Mutations in a minibinder against the Salmonella enterica ASCH domain-containing protein

Target sequence: MTQMKFHPRFVDAFRSGQKTTSLRKMDFCCFPSRTGEDKFFHTDILTRDVTLHDYSSNSDMIFDAGTPYTRVSNLECLLKRQNHKPGELIALVAERDDGTPRAFAIAIIESISILKGSQITDEIAVNDGFNPENHPRDELLAFMRDVYPHKDPLYEMHWLYTFANVQMLSVQDGDA

Starting binder sequence: MTKEEKEKIVKIVKEMMKEKGLKTMSEVIEKQDELLDEYNLTEEELHIALILIFYIEGFEEIF

Here is the predicted structure of the unmutated complex.
Amino acid sequence: MTQMKFHPRFVDAFRSGQKTTSLRKMDFCCFPSRTGEDKFFHTDILTRDVTLHDYSSNSDMIFDAGTPYTRVSNLECLLKRQNHKPGELIALVAERDDGTPRAFAIAIIESISILKGSQITDEIAVNDGFNPENHPRDELLAFMRDVYPHKDPLYEMHWLYTFANVQMLSVQDGDA
Amino acid sequence: MTKEEKEKIVKIVKEMMKEKGLKTMSEVIEKQDELLDEYNLTEEELHIALILIFYIEGFEEIF
């Protein structure tokens, strides 16, 4: 069973049913354009390079791949750049107070989609486990900046994992 | 864009940022249209330079 790791703060949000998604890095940037045409830049820290990926047409942030320096043609091609699949059964894992990892739930990945950082709303942030009474979009963006201090999440592309059938695991000694 | 062209545009954008007192990617993007016109840059040139400056070089400064 594959795993997905979460900060311990999100365990209660999964338990309550509030958290139904996870936003994850995608290594693409998209900046505002004067013409309104989206251009996506693949960033590769290992090769120390950036490559423009032209966006030809796509309603759901899926790109058409034509050449080594051009578009990714659809979501199917982009999904090869990450390790999860729609329909996959996964373990949700968090570190305990002693630093040891522990599965706290099992879930199904219902869908995998793409979201621009600029499209993050308060509703999306609440569904990602942030406090609805404390500017949840800003809280989510601040969390991302803390995890990746060299990046600007507003200009990032993100994987959006949506979960179904979240089943909390019992702790032997009395998880209520 | 070649490696030499990327290095050149990085220098131009770093000098621009210094001249304008701009320190973050967001500060630059907020003034993007003005800066493109003043410094005669294309959007691609500016965006590539910002990624190289903040994501590539900035990552190395952390590690």

All structures and binding outcomes here are computed predictions, not measurements.

The first mutant changes I to V at position 29, in the binder's second helix, where I29 rests against target F31, P32 and Y155. The calculation favors it. Valine keeps the same neighbors, so the shorter branched side chain may simply fit this largely aromatic patch more comfortably. This becomes the parent sequence.

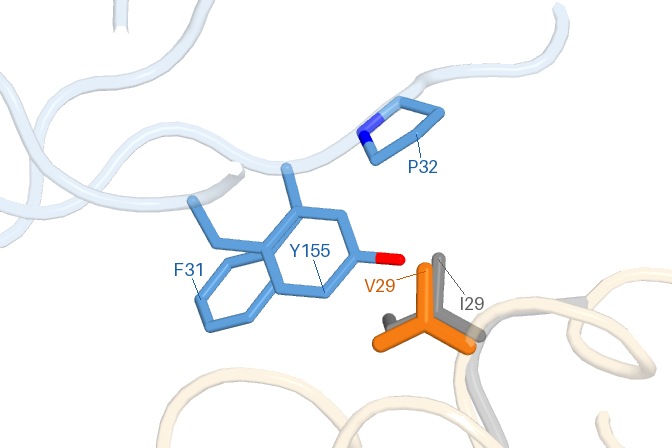
I to V at position 29 beside target F31, P32 and Y155, with the old side chain gray, the new one orange and target residues blue. In every panel, a dashed line is a polar contact in that particular model; only those that persist from model to model count as bonds in the text.

The next mutant combines D to N at position 33, F to D at position 59 and E to D at position 60. Binder D33 and E60 form salt bridges with target R34 and R48, respectively, while F59, in the third helix, lies against target I45 and H150. The set is predicted to be beneficial and is carried forward. N33 hydrogen bonds to R34, D60 keeps its salt bridge, and D59 only grazes I45. These contacts do not explain the gain, and no single mutation can be credited.

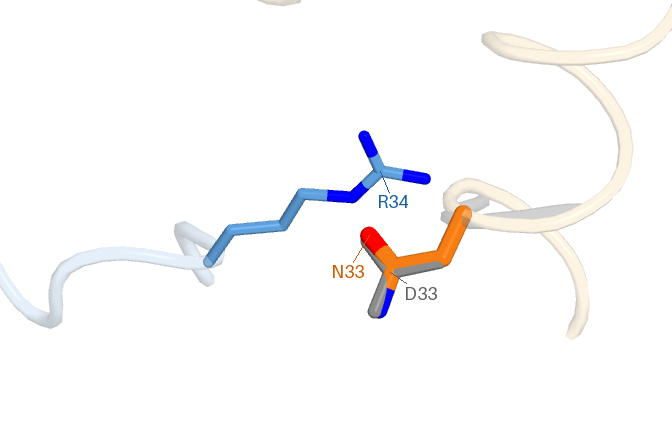
D to N at position 33, with target R34.

D to L at position 59 then replaces the aspartate that grazes target I45. The predicted effect is neutral, and the parent sequence stays. Leucine reaches target I45 and H150, but this added packing apparently brings little here.

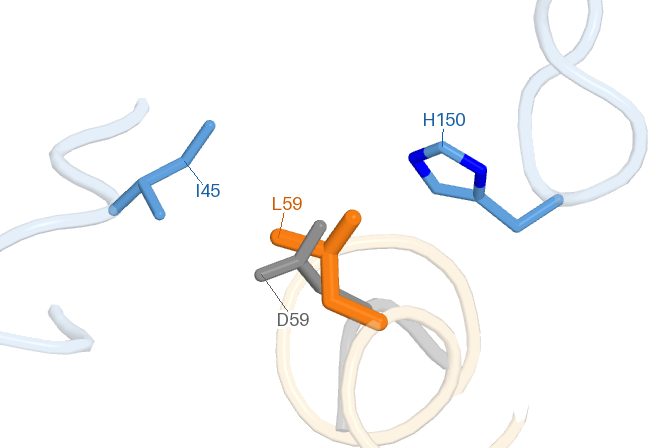
D to L at position 59, with target I45 and H150.

Along the third helix, one mutant joins E to M at position 43, I to Q at position 48 and L to T at position 52. Binder E43 hydrogen bonds to target S33 and the R34 backbone, I48 touches target F41 and V50, and binder L52 also meets V50. The calculation strongly disfavors the combination. M43 contacts target S33 and K39 without those hydrogen bonds, Q48 loses F41, and T52 hardly reaches V50. Losing polar and hydrophobic contacts together is the likely cost.

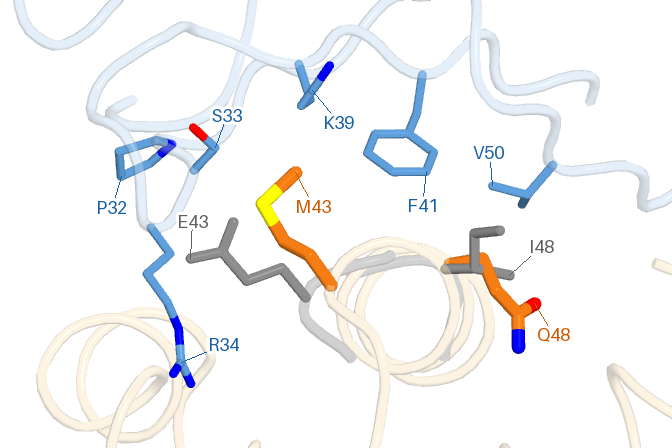
E to M at position 43 and I to Q at position 48, near target S33, R34, K39, F41 and V50.

H to K at position 47 is paired with I to V at position 48. Binder H47 sits against target F31 and F41, and I48 against F41 and V50. The pair is predicted to be deleterious. Both positions keep their partners and K47 adds a hydrogen bond to the target P32 backbone, but binder E43 loses its bond to target S33. A flexible lysine or a smaller valine may cover the phenylalanines less well.

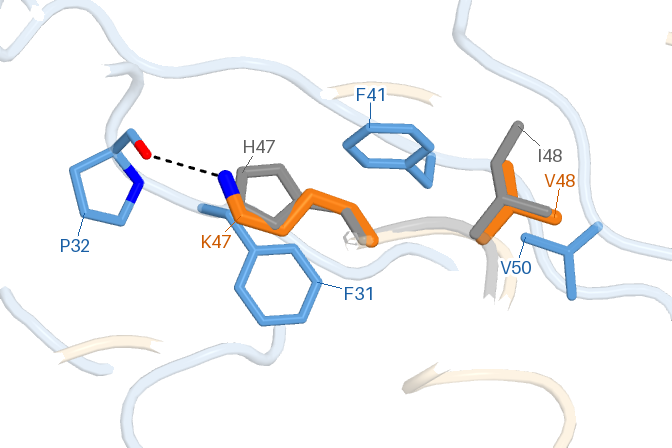
H to K at position 47 and I to V at position 48, with target F31, P32, F41 and V50.

Another mutant makes H to W at position 47 and I to W at position 51. Both original residues touch target F31 and F41, and I51 also meets target C29, T43 and V50. The change is predicted to be severely damaging. No reliable bound arrangement emerges, plausibly because two tryptophans overfill the center of the interface.

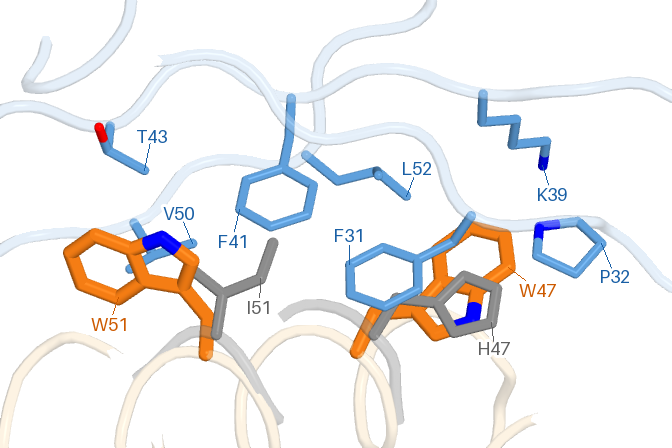
H to W at position 47 and I to W at position 51, near target F31, F41, T43 and V50.

I to F at position 56 alters a third-helix residue lying against target I45 and R48. It is predicted to be advantageous and enters the parent sequence. F56 keeps both contacts, adds target D44 and D49, and hydrogen bonds to R48 through its own backbone. The broad ring probably covers this stretch more fully than isoleucine.

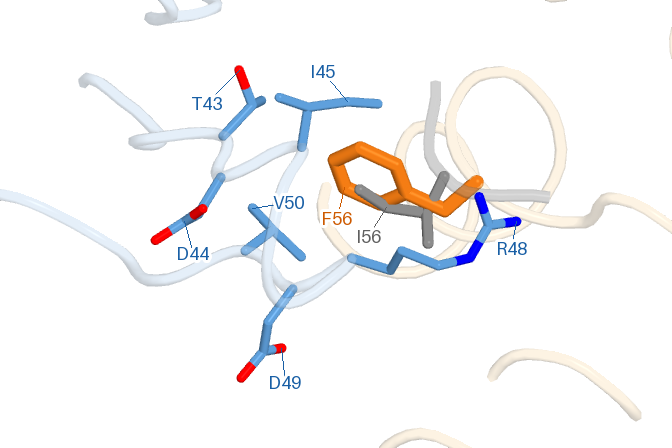
I to F at position 56, near target D44, I45, R48 and D49.

E to D at position 61 shortens a third-helix side chain with no stable target contact. The mutation is predicted to be tolerated, without gain, and is not kept. D61 also lacks a partner and carries the same charge, which may be why little changes.

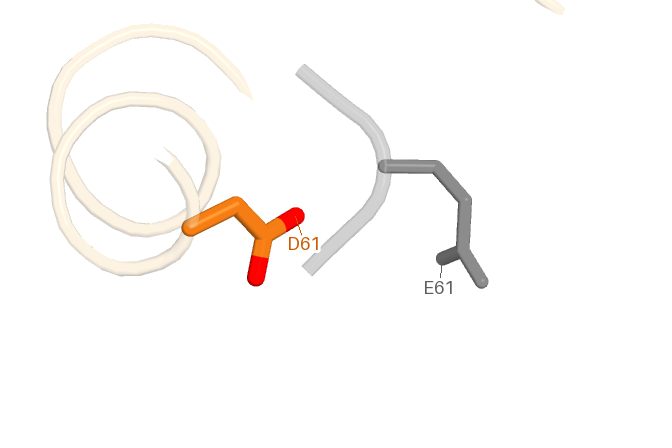
E to D at position 61, with the old binder overlaid on the new pose and no target residue close enough to draw.

E to I at position 43 comes with L to Y at position 52 and I to Q at position 62. The original residues meet target S33 and R34, V50, and H150, respectively. This mutant is heavily disfavored by the calculation. Y52 gains a hydrogen bond to the target R48 backbone and Q62 one to H150, while I43 touches S33 without the glutamate's hydrogen bonds. That loss may matter, as with methionine earlier, but neither mutant isolates it.

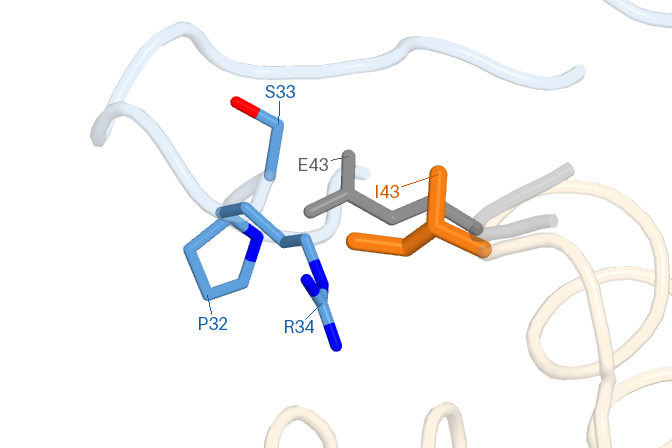
E to I at position 43, with target P32, S33 and R34.

D to L at position 37 replaces a second-helix aspartate that forms a salt bridge with target R34. The predicted effect is strongly deleterious. Leucine finds no lasting contact, and binder N33 also loses its hydrogen bonds to R34. The aspartate probably both pairs with the arginine's charge and holds it in place for N33.

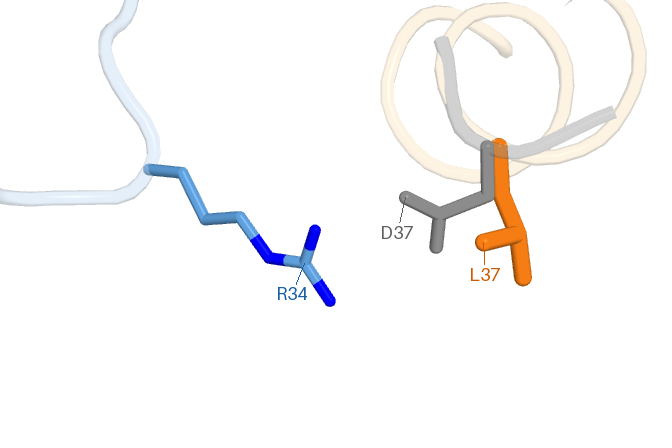
D to L at position 37, with target R34.

E to Q at position 45 removes a third-helix charge that has no consistent target partner. It is predicted to be neutral, leaving the parent sequence unchanged. Glutamine does not engage the target either, suggesting this charge matters little to the interface.

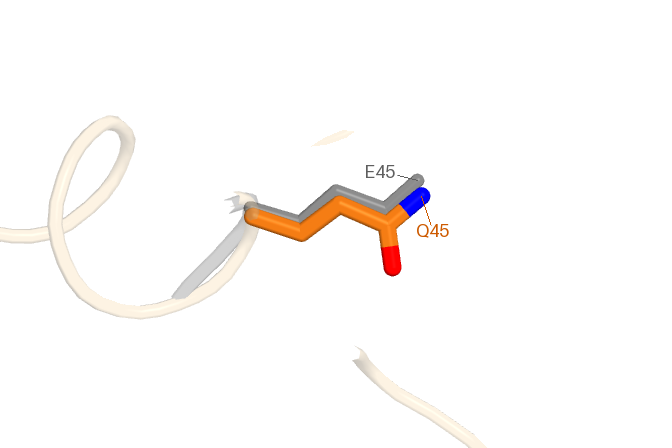
E to Q at position 45, with no target residue near enough to show.

F to N at position 56 exchanges the ring that covers target D44, I45, R48 and D49. The calculation disfavors this by a wide margin. The binder shifts on the target, and N56 touches target R48 and H150. A small polar amide seems unable to supply the packing of isoleucine or phenylalanine.

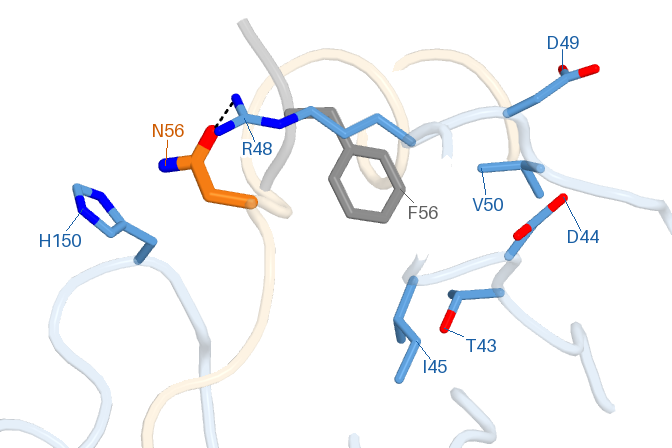
F to N at position 56, near target D44, I45, R48, D49 and H150.

D to L at position 59 and E to D at position 61 now come together, at sites with no stable target contact in the parent sequence. The pair is predicted to be beneficial, and both are kept. L59 settles against target I45, R48 and H150, while D61 remains unengaged. Each was neutral alone, although leucine was tried before F56 arrived. It may pack better beside that ring, but its share is not isolated.

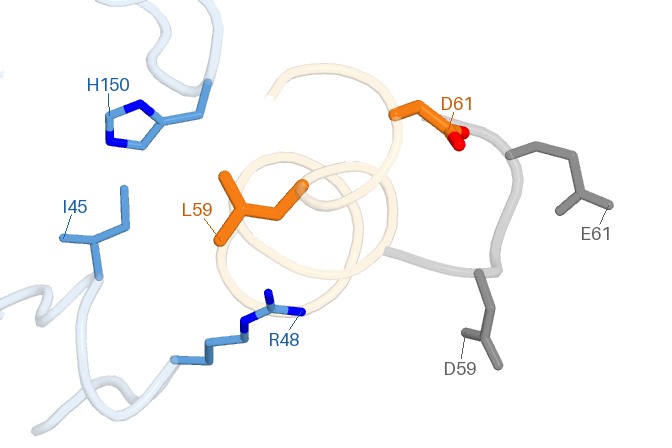
D to L at position 59 and E to D at position 61, with target I45, R48 and H150 and the old binder overlaid on the new pose.

A further mutant carries V to H at position 29, L to D at position 36 and F to Y at position 63. Binder V29 touches target F31, P32 and Y155, L36 has no regular partner, and the terminal F63 meets target I45. The set is predicted to be highly damaging, and the binder cannot be placed with confidence. Histidine may crowd the aromatic patch, or aspartate may unsettle the second helix.

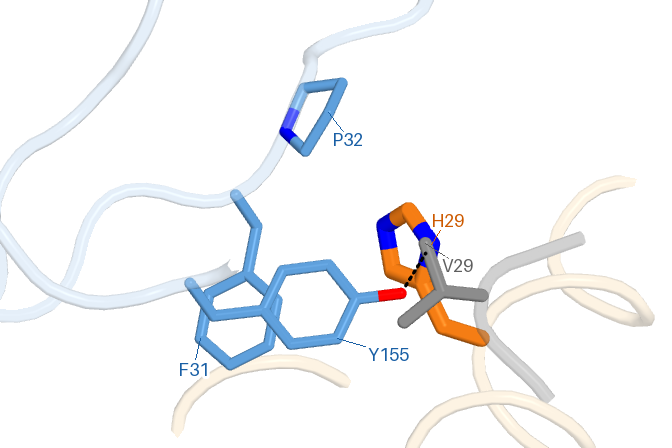
V to H at position 29, with target F31, P32 and Y155.

K to E at position 23 is combined with H to F at position 47 and F to N at position 56. Binder K23, in a loop, has no steady partner, H47 touches target F31 and F41, and F56 spans target T43, D44, I45, R48 and D49. The calculation strongly disfavors this mutant. F47 keeps the histidine's partners, but N56 only brushes R48, and binder Y55 loses its hydrogen bond to the target D152 backbone. N56 is the likeliest cause, given its effect alone.

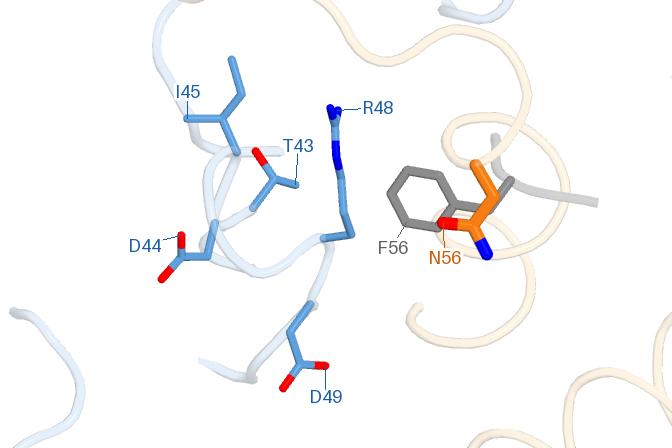
F to N at position 56, with target T43, D44, I45, R48 and D49.

V to I at position 29 accompanies F to N at position 56 and F to L at position 63. Binder V29 meets target F31, P32 and Y155, while both phenylalanines lie on the surface around target I45. The predicted result is severely deleterious. I29 keeps the valine's contacts, N56 retains only target R48, and L63 disengages. Losing both rings probably accounts for much of the drop.

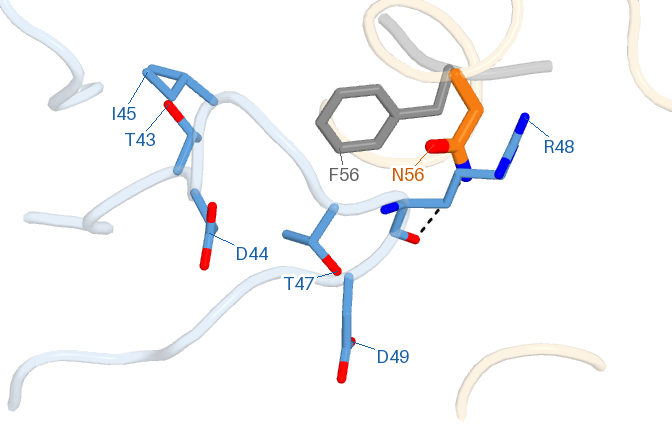
F to N at position 56, near target T43, D44, I45, T47, R48 and D49.

The best design carries V29, N33, F56, L59, D60 and D61. The calculation strongly favors it over the start and models its interface with confidence.

Final binder sequence: MTKEEKEKIVKIVKEMMKEKGLKTMSEVVEKQNELLDEYNLTEEELHIALILIFYFEGLDDIF

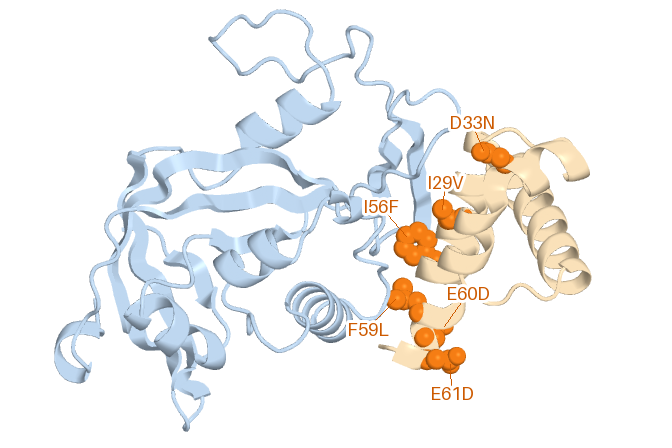
The final complex, with the target pale blue, the binder pale orange and side chains that differ from the start as orange spheres.

The predictions favor a binder that covers target F31, F41 and V50 with moderately sized side chains: valine at 29, histidine at 47, and aliphatic residues at 48, 51 and 52. Around target I45, R48 and H150, they favor phenylalanine at 56 and, alongside D61, leucine at 59. Polar contacts complete the interface, with an acid at 37 facing target R34 and, less certainly, glutamate at 43 bonding to target S33 and R34. Binder K6 and D60 pair with target D49 and R48, and binder Y55 bonds to target D152 and E156, though none is tested alone. The changes to avoid are a small polar residue at 56, loss of the acid at 37 and, judging only from combined mutations, tryptophans at 47 and 51 or a hydrophobic residue at 43.